Engineer: An arginine on the target, a DUF1320 domain-containing protein, is hydrogen bonded to both interface helices of an 89-residue minibinder.

The target sequence is: MFITDEDYKVVIGDQALKVVSQVSAENRSNAELEAIEEIAGYLRPKYDTDAVFKASDSERNRLVVMYTCDIAIYHMAASTPQKMGMEIRKERYERAVKWLEGVQAGKIIPDLPLALDENGETIGLPMKYGSQKKQRYNW

The starting binder is: GLTPEEVEEIFGRIYKFFVKEINGYHRQLLRIYELRERNPGDEELNARLRRREKYVEERQKEALDDEFDFIAAYNIAMAEAERREREQQ

Co-folded model of the target and the binder:
Amino acid sequence: MFITDEDYKVVIGDQALKVVSQVSAENRSNAELEAIEEIAGYLRPKYDTDAVFKASDSERNRLVVMYTCDIAIYHMAASTPQKMGMEIRKERYERAVKWLEGVQAGKIIPDLPLALDENGETIGLPMKYGSQKKQRYNW
Amino acid sequence: GLTPEEVEEIFGRIYKFFVKEINGYHRQLLRIYELRERNPGDEELNARLRRREKYVEERQKEALDDEFDFIAAYNIAMAEAERREREQQ
């Protein structure tokens, strides 16, 4: 699984995560998958989304991890809306989408593995095999 | 007993401080992640950023747990106020 409990705890805290995990494990799993697909949809034209979401531990991009959490939590919270507390969740979701739109528009250039062209080379590299950068190295 | 409107006013005023604090930590983490991404080869900077990242993450987790307790208290107070209002009909 791309996102760990520790990742979620940074975003929503220990206590709230415990409640969400007890109420709906299926809802949590579905929300995570939805978040991944939402992010992948923004990234896929230019970036190797399989590589992005197959990364583990320190190999994962920290912004992608945080925004995946923010989006997943927003989807979980939206299924059981509360009178107080939704403001933070909605704001973080909207910030994640704004970041993704910036990446899609080329205004933000994240350090993510680039998608491969028909020759197995990274998009944007006119050169031979390998990658535009040390994309196999982790952060 | 408080009315629902009084519960909302009192708790809402305090809740704004939680929002401000938590959003502050969030912005700090986003900036740390940006700086690490822009400086991948600067090992000394990244070591400092990693330590600050851990500190801010812990502070945010603590604030989020405090927020959880506060929201729980709000929900209890609101449920009681709404119950009393229904009984007055």

What surrounds that arginine?

Analyst: It is the target's Arg92, in a largely helical site. The binder's first helix runs past the target's Ile88, Arg95, Met66 and Arg62, while its second covers the stretch from Lys9 to Val19 and the loop carrying Met84. All the structures and binding changes here come from computation, and no measurement confirms them.

Engineer: Is it correct that a mutant with asparagine in place of His26 and leucine in place of Tyr33 outperforms the starting binder, our incumbent?

Analyst: Incorrect; it is predicted to underperform. Asn26 keeps the hydrogen bond to the target's Arg92, and Leu33 still touches Arg62 and Leu63, but both smaller side chains lose the target's Met66. Uncovering that methionine may be the cost, though the two substitutions cannot be separated.

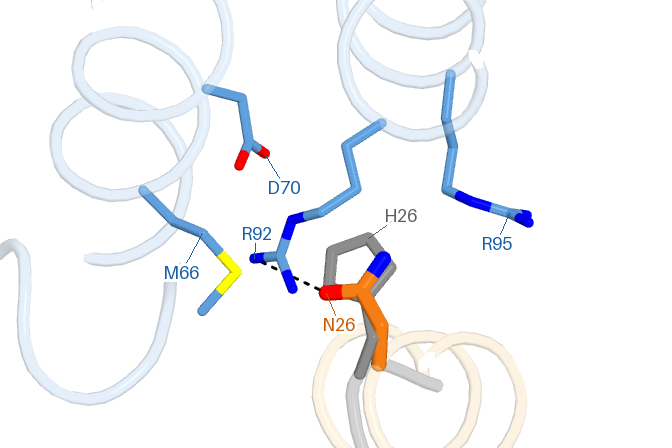
Asparagine in place of His26 near the target's Met66 and Arg92, with the old side chain gray, the new one orange and target residues blue. In every panel, a dashed line is a polar contact in that particular model; the text goes by what most predictions agree on, which may be fewer bonds.

Engineer: Does leucine in place of Gln60 make the binder stickier?

Analyst: No, it is modelled as about equally sticky. Gln60 hydrogen bonds to the target's Arg92 and Val10 backbone. Leucine gives up both bonds and rests against Val10, so nonpolar contact may compensate.

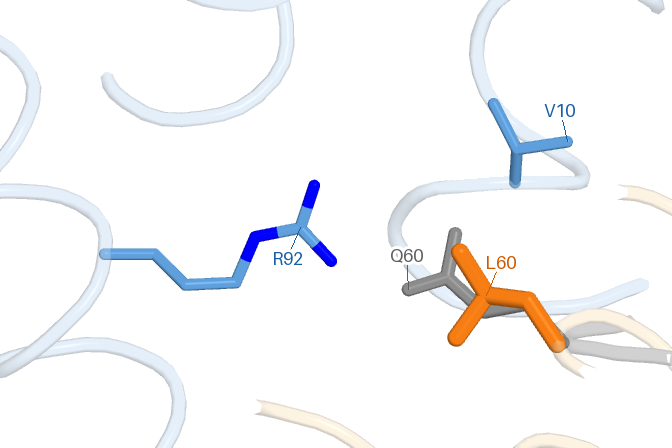
Leucine in place of Gln60, with the target's Val10 and Arg92.

Engineer: Is binding preserved, improved or reduced with tryptophan in place of His26 and valine in place of Gln60?

Analyst: Preserved, by prediction. Both positions lose their hydrogen bonds to the target's Arg92. However, the broad tryptophan ring covers Met66, Arg92 and Arg95, and the valine touches Val10, which again suggests that packing can stand in for polar contacts.

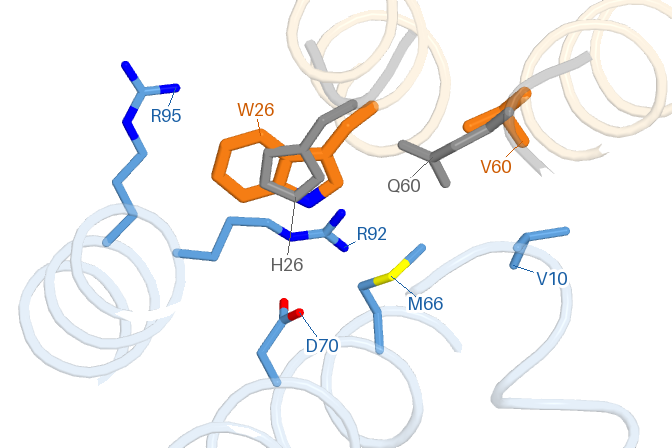
Tryptophan in place of His26 and valine in place of Gln60, with the target's Val10, Met66, Arg92 and Arg95.

Engineer: How would you tag tyrosine in place of Phe68: better, worse or tie?

Analyst: A predicted tie. Either ring lies against the target's Gln15, Ala16 and Val19, and the added hydroxyl finds no partner on the target.

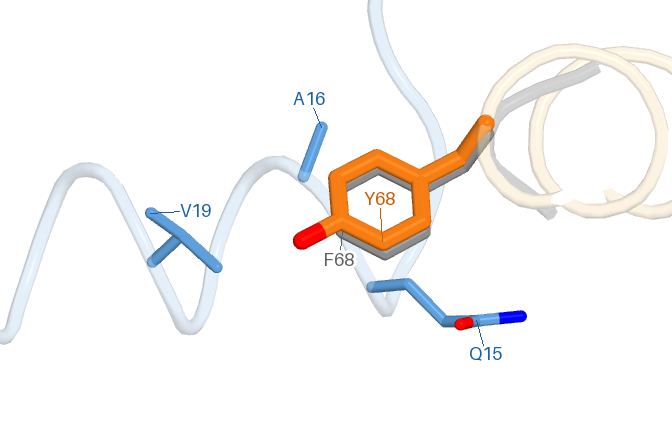
Tyrosine in place of Phe68, with the target's Gln15, Ala16 and Val19.

Engineer: Say we put methionine in place of Leu30. Gain, loss or no real change?

Analyst: No real change is expected. Leucine touches the target's Met66, Tyr67 and Arg95, whereas methionine keeps only Tyr67. The exact fit of a nonpolar side chain seems to matter little here.

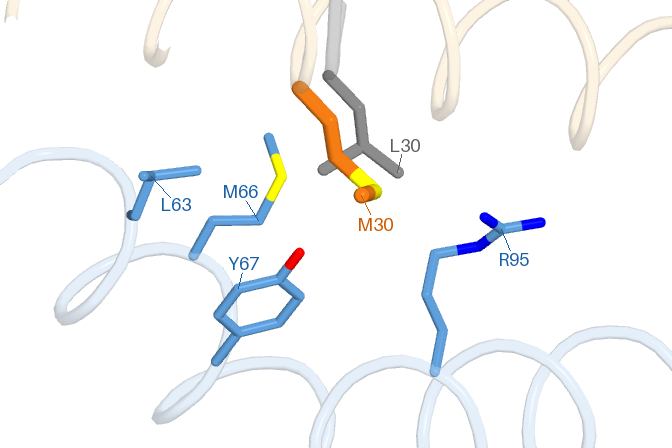
Methionine in place of Leu30, with the target's Met66, Tyr67 and Arg95.

Engineer: How does affinity change with aspartate in place of Tyr15 and threonine in place of Leu64?

Analyst: The pair lowers predicted affinity. Tyr15 lies on the target's Met84 and Gly85, but aspartate reaches only Met84. Leu64 spans the target's Val11, Ile12 and Gly13, but threonine reaches only Ile12. Each puts a small polar group on a nonpolar surface, so either could be responsible.

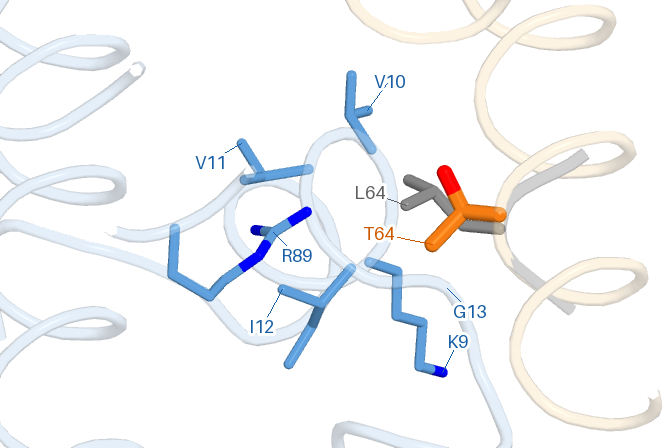
Threonine in place of Leu64, with the target's Val11, Ile12 and Gly13.

Engineer: Would it be correct to say that glutamine in place of Glu57 outperforms the incumbent?

Analyst: Incorrect; computed performance is on par. The neutral amide stays against the target's Val10 but loses the salt bridge to Arg62. That charge pair apparently adds little, as is common where water competes for both partners.

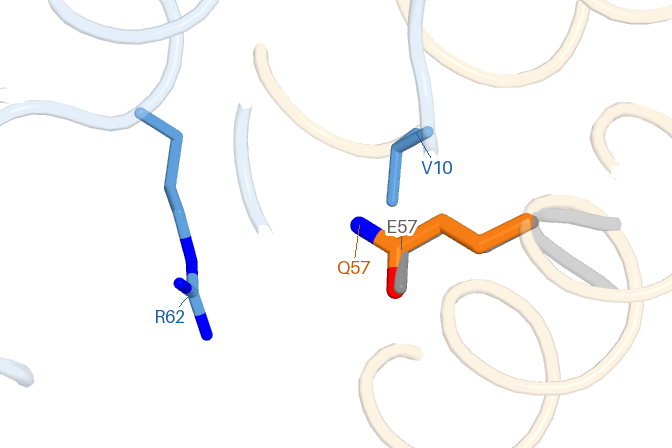
Glutamine in place of Glu57, with the target's Val10 and Arg62.

Engineer: Is the binder stickier with glutamine in place of Leu29?

Analyst: No, it should be about equally sticky, going by the prediction. Glutamine touches the target's Met66 as leucine does, perhaps through the carbon portion of its side chain.

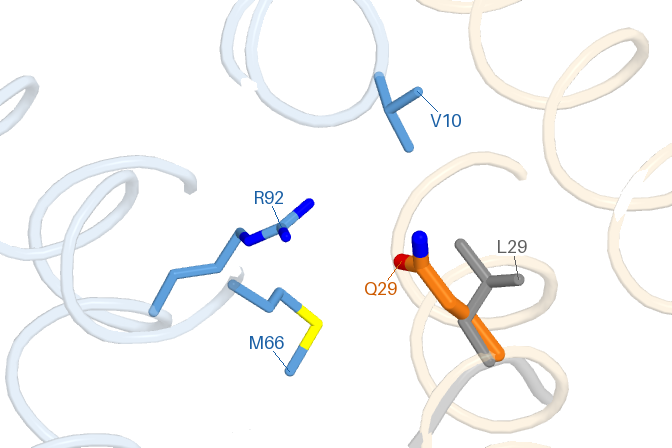
Glutamine in place of Leu29, with the target's Val10, Met66 and Arg92.

Engineer: Does tryptophan in place of Glu67 preserve, improve or reduce binding?

Analyst: Predicted binding is greatly reduced. The glutamate only grazes the target's Gly85 and Ile88, and tryptophan presses against both. Meanwhile the binder's Tyr15 loses Gly85, Asp69 its hydrogen bond to Gln15, and Glu82 its salt bridge to Lys83. The bulky ring may unsettle its neighbors.

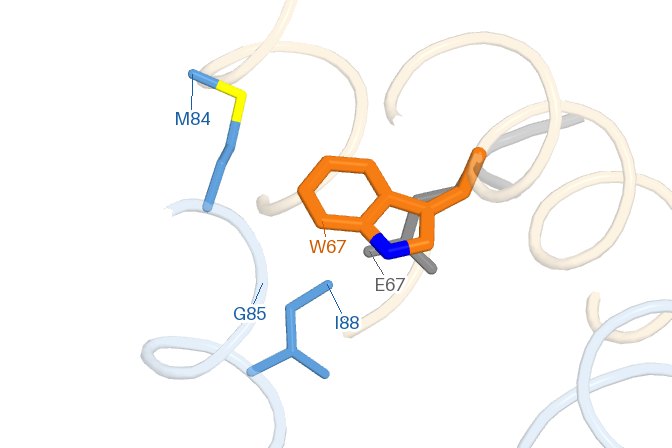
Tryptophan in place of Glu67, with the target's Met84, Gly85 and Ile88.

Engineer: Better, worse or tie for valine in place of Phe70?

Analyst: Worse, as modelled. Phenylalanine lies against the target's Met84, which valine hardly reaches. Along the same helix, the binder's Lys61 and Leu64 lose contacts with the target's Lys9 to Val11. Aromatic rings pair well with methionine, and this one may help seat the helix.

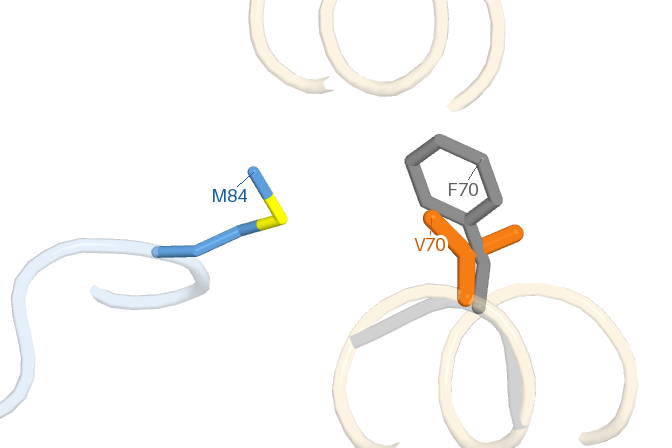
Valine in place of Phe70, with the target's Met84.

Engineer: Suppose we put aspartate in place of Leu30 and tyrosine in place of Ile71. Gain, loss or no real change?

Analyst: A large predicted loss. Asp30 trades nonpolar packing for a hydrogen bond to the target's Tyr67 and a salt bridge to Arg95. Tyr71 keeps the target's Met84 and adds a hydrogen bond to Gln82. Those new bonds do not explain a loss. Stripping water from the aspartate may cost more than they repay, but the larger tyrosine could also be at fault.

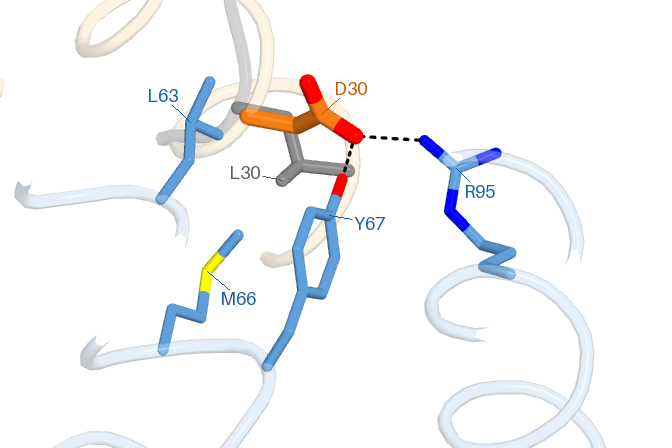
Aspartate in place of Leu30, with the target's Met66, Tyr67 and Arg95.

Engineer: What does tyrosine in place of Asn23 do to affinity?

Analyst: It probably lowers it, according to the prediction. Asparagine hydrogen bonds to the target's Glu91, whereas tyrosine lies on Glu91 and Arg95 and bonds to the latter. Elsewhere, the binder's Leu29 loses Met66 and Asp65 loses a backbone hydrogen bond to Gln15, so the long ring may shift the binder's seating.

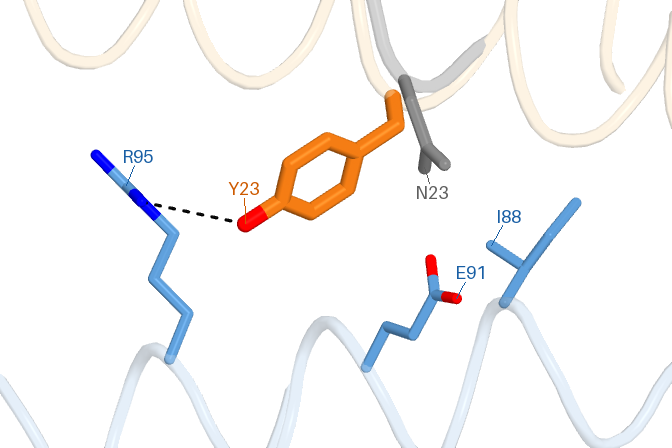
Tyrosine in place of Asn23, with the target's Ile88, Glu91 and Arg95.

Engineer: Is it correct that leucine in place of Asn23 outperforms the incumbent?

Analyst: Correct; it is predicted to outperform it and becomes the new incumbent. The hydrogen bond to the target's Glu91 gives way to packing against Glu91 and Arg92. Charged residues have nonpolar stems, and leucine seems to cover these without tyrosine's bulk.

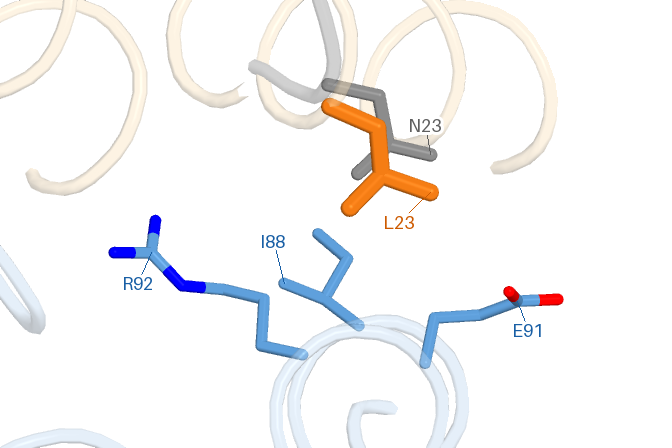
Leucine in place of Asn23, with the target's Ile88, Glu91 and Arg92.

Engineer: With Leu23 retained, do glutamine in place of His26 and methionine in place of Arg36 make the binder stickier?

Analyst: Yes, it is modelled as stickier, and both substitutions join the incumbent. Gln26 keeps histidine's packing on the target's Met66 and Arg92, while exchanging the hydrogen bond to Arg92 for bonds to Asp70 and Arg95. Met36 removes a positive charge beside the target's Arg62 and rests against it instead. The binder's Leu23 also gains contact with Arg95. Better hydrogen bonding and relief of repulsion are both plausible, and neither substitution can take the credit alone.

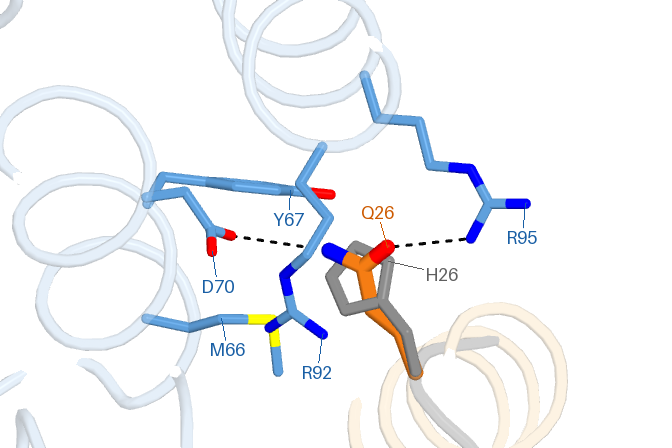
Glutamine in place of His26, with the target's Met66, Asp70, Arg92 and Arg95.

Engineer: Is binding preserved, improved or reduced with asparagine in place of Leu23 and phenylalanine in place of Tyr33?

Analyst: Reduced, the prediction says. Asn23 recovers its hydrogen bond to the target's Glu91 but forfeits leucine's packing on Glu91, Arg92 and Arg95. Phe33 retains tyrosine's contacts with the target's Arg62, Leu63 and Met66. The earlier single substitution makes position 23 the likelier cause, although the missing hydroxyl could contribute.

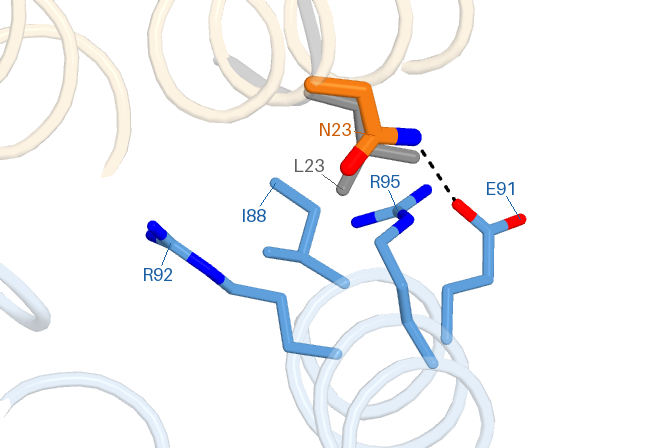
Asparagine in place of Leu23, with the target's Glu91, Arg92 and Arg95.

Engineer: Which tag fits tyrosine in place of Gln60: better, worse or tie?

Analyst: Worse, by a wide computed margin. Tyrosine still bonds to the target's Arg92, touches Val10 and moves the backbone hydrogen bond to Val11. Yet the binder's Gln26 and Tyr33 both lose Met66, even as Leu30 gains it. Since leucine and valine are tolerated here in the starting binder, the ring may simply be too large.

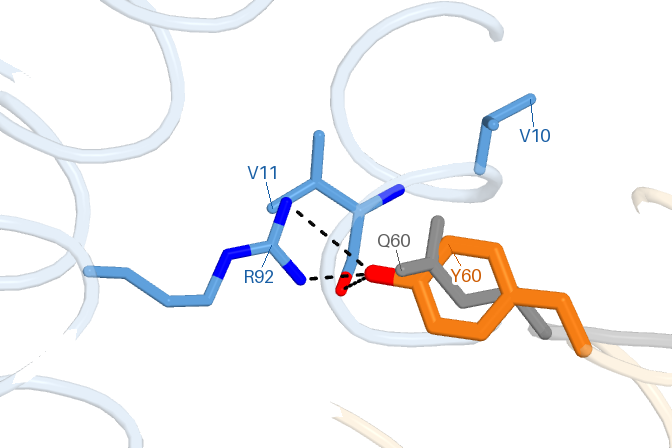
Tyrosine in place of Gln60, with the target's Val10, Val11 and Arg92.

Engineer: Say we put arginine in place of Gln60. Gain, loss or no real change?

Analyst: A large loss is expected. Both of glutamine's hydrogen bonds disappear, and a positive charge now sits beside the target's Arg92. The binder's Leu23 and Gln26 also lose their bonds to Arg95. Leucine gives up glutamine's bonds without penalty, so repulsion and length are the likelier causes.

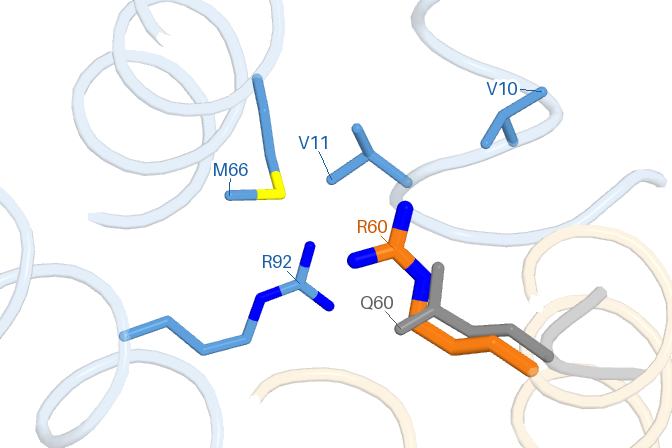
Arginine in place of Gln60, with the target's Val10 and Arg92.

Engineer: How is affinity affected by isoleucine in place of Leu30 and leucine in place of Glu53?

Analyst: Predicted affinity is essentially unchanged. In the incumbent, Leu30 only brushes the target, whereas isoleucine settles against Leu63 and Met66. Leu53 loses glutamate's salt bridge to the target's Arg62 and most of that contact. The effects may cancel, or both may be small.

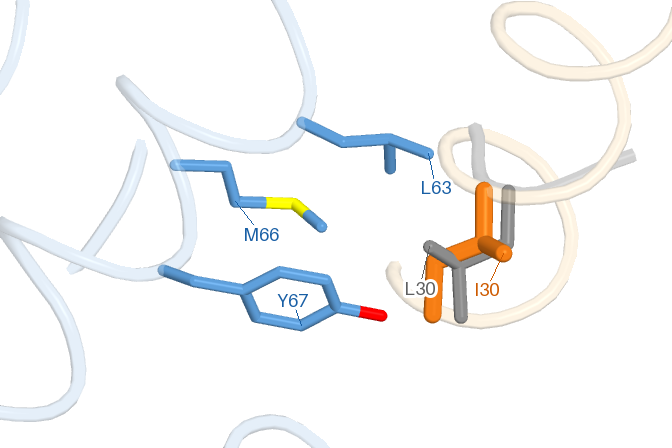
Isoleucine in place of Leu30, with the target's Leu63, Met66 and Tyr67.

Engineer: Which design comes out best overall?

Analyst: The incumbent with leucine in place of Asn23, glutamine in place of His26 and methionine in place of Arg36. It is predicted to bind far better than the starting binder, with a confidently modelled interface.

Its sequence is: GLTPEEVEEIFGRIYKFFVKEILGYQRQLLRIYELMERNPGDEELNARLRRREKYVEERQKEALDDEFDFIAAYNIAMAEAERREREQQ

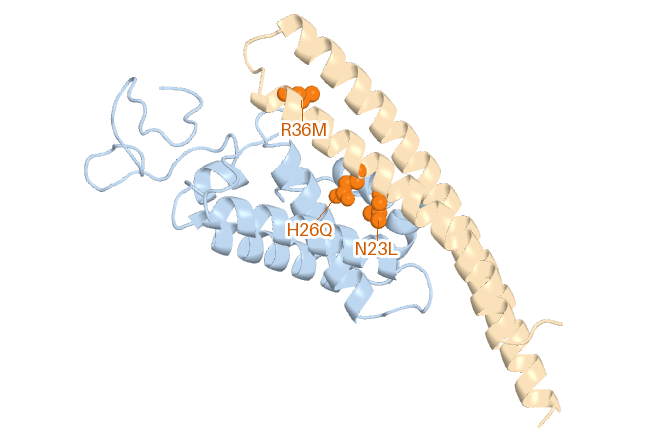
The final complex, with the target pale blue, the binder pale orange and side chains that differ from the start as orange spheres.

Engineer: So what does this target want from a binder?

Analyst: On the binder's first helix, the predictions favor a medium nonpolar side chain at 23, over the stems of the target's Glu91 and Arg92. They favor glutamine at 26, reaching Asp70 and Arg95, together with methionine at 36 beside Arg62. With less certainty, they support keeping aromatic rings at 15 and 33 and a nonpolar residue at 30.

On the second helix, they favor phenylalanine at 70 against the target's Met84, a modest uncharged side chain at 60, and probably leucine at 64. Either phenylalanine or tyrosine serves at 68, and the charge at 57 looks dispensable.

They disfavor tyrosine at 23 or 60, tryptophan at 67, positive charge beside the target's Arg92, and possibly aspartate on nonpolar patches. Added contacts are no guarantee: the predictions prefer side chains whose size and charge fit without disturbing their neighbors.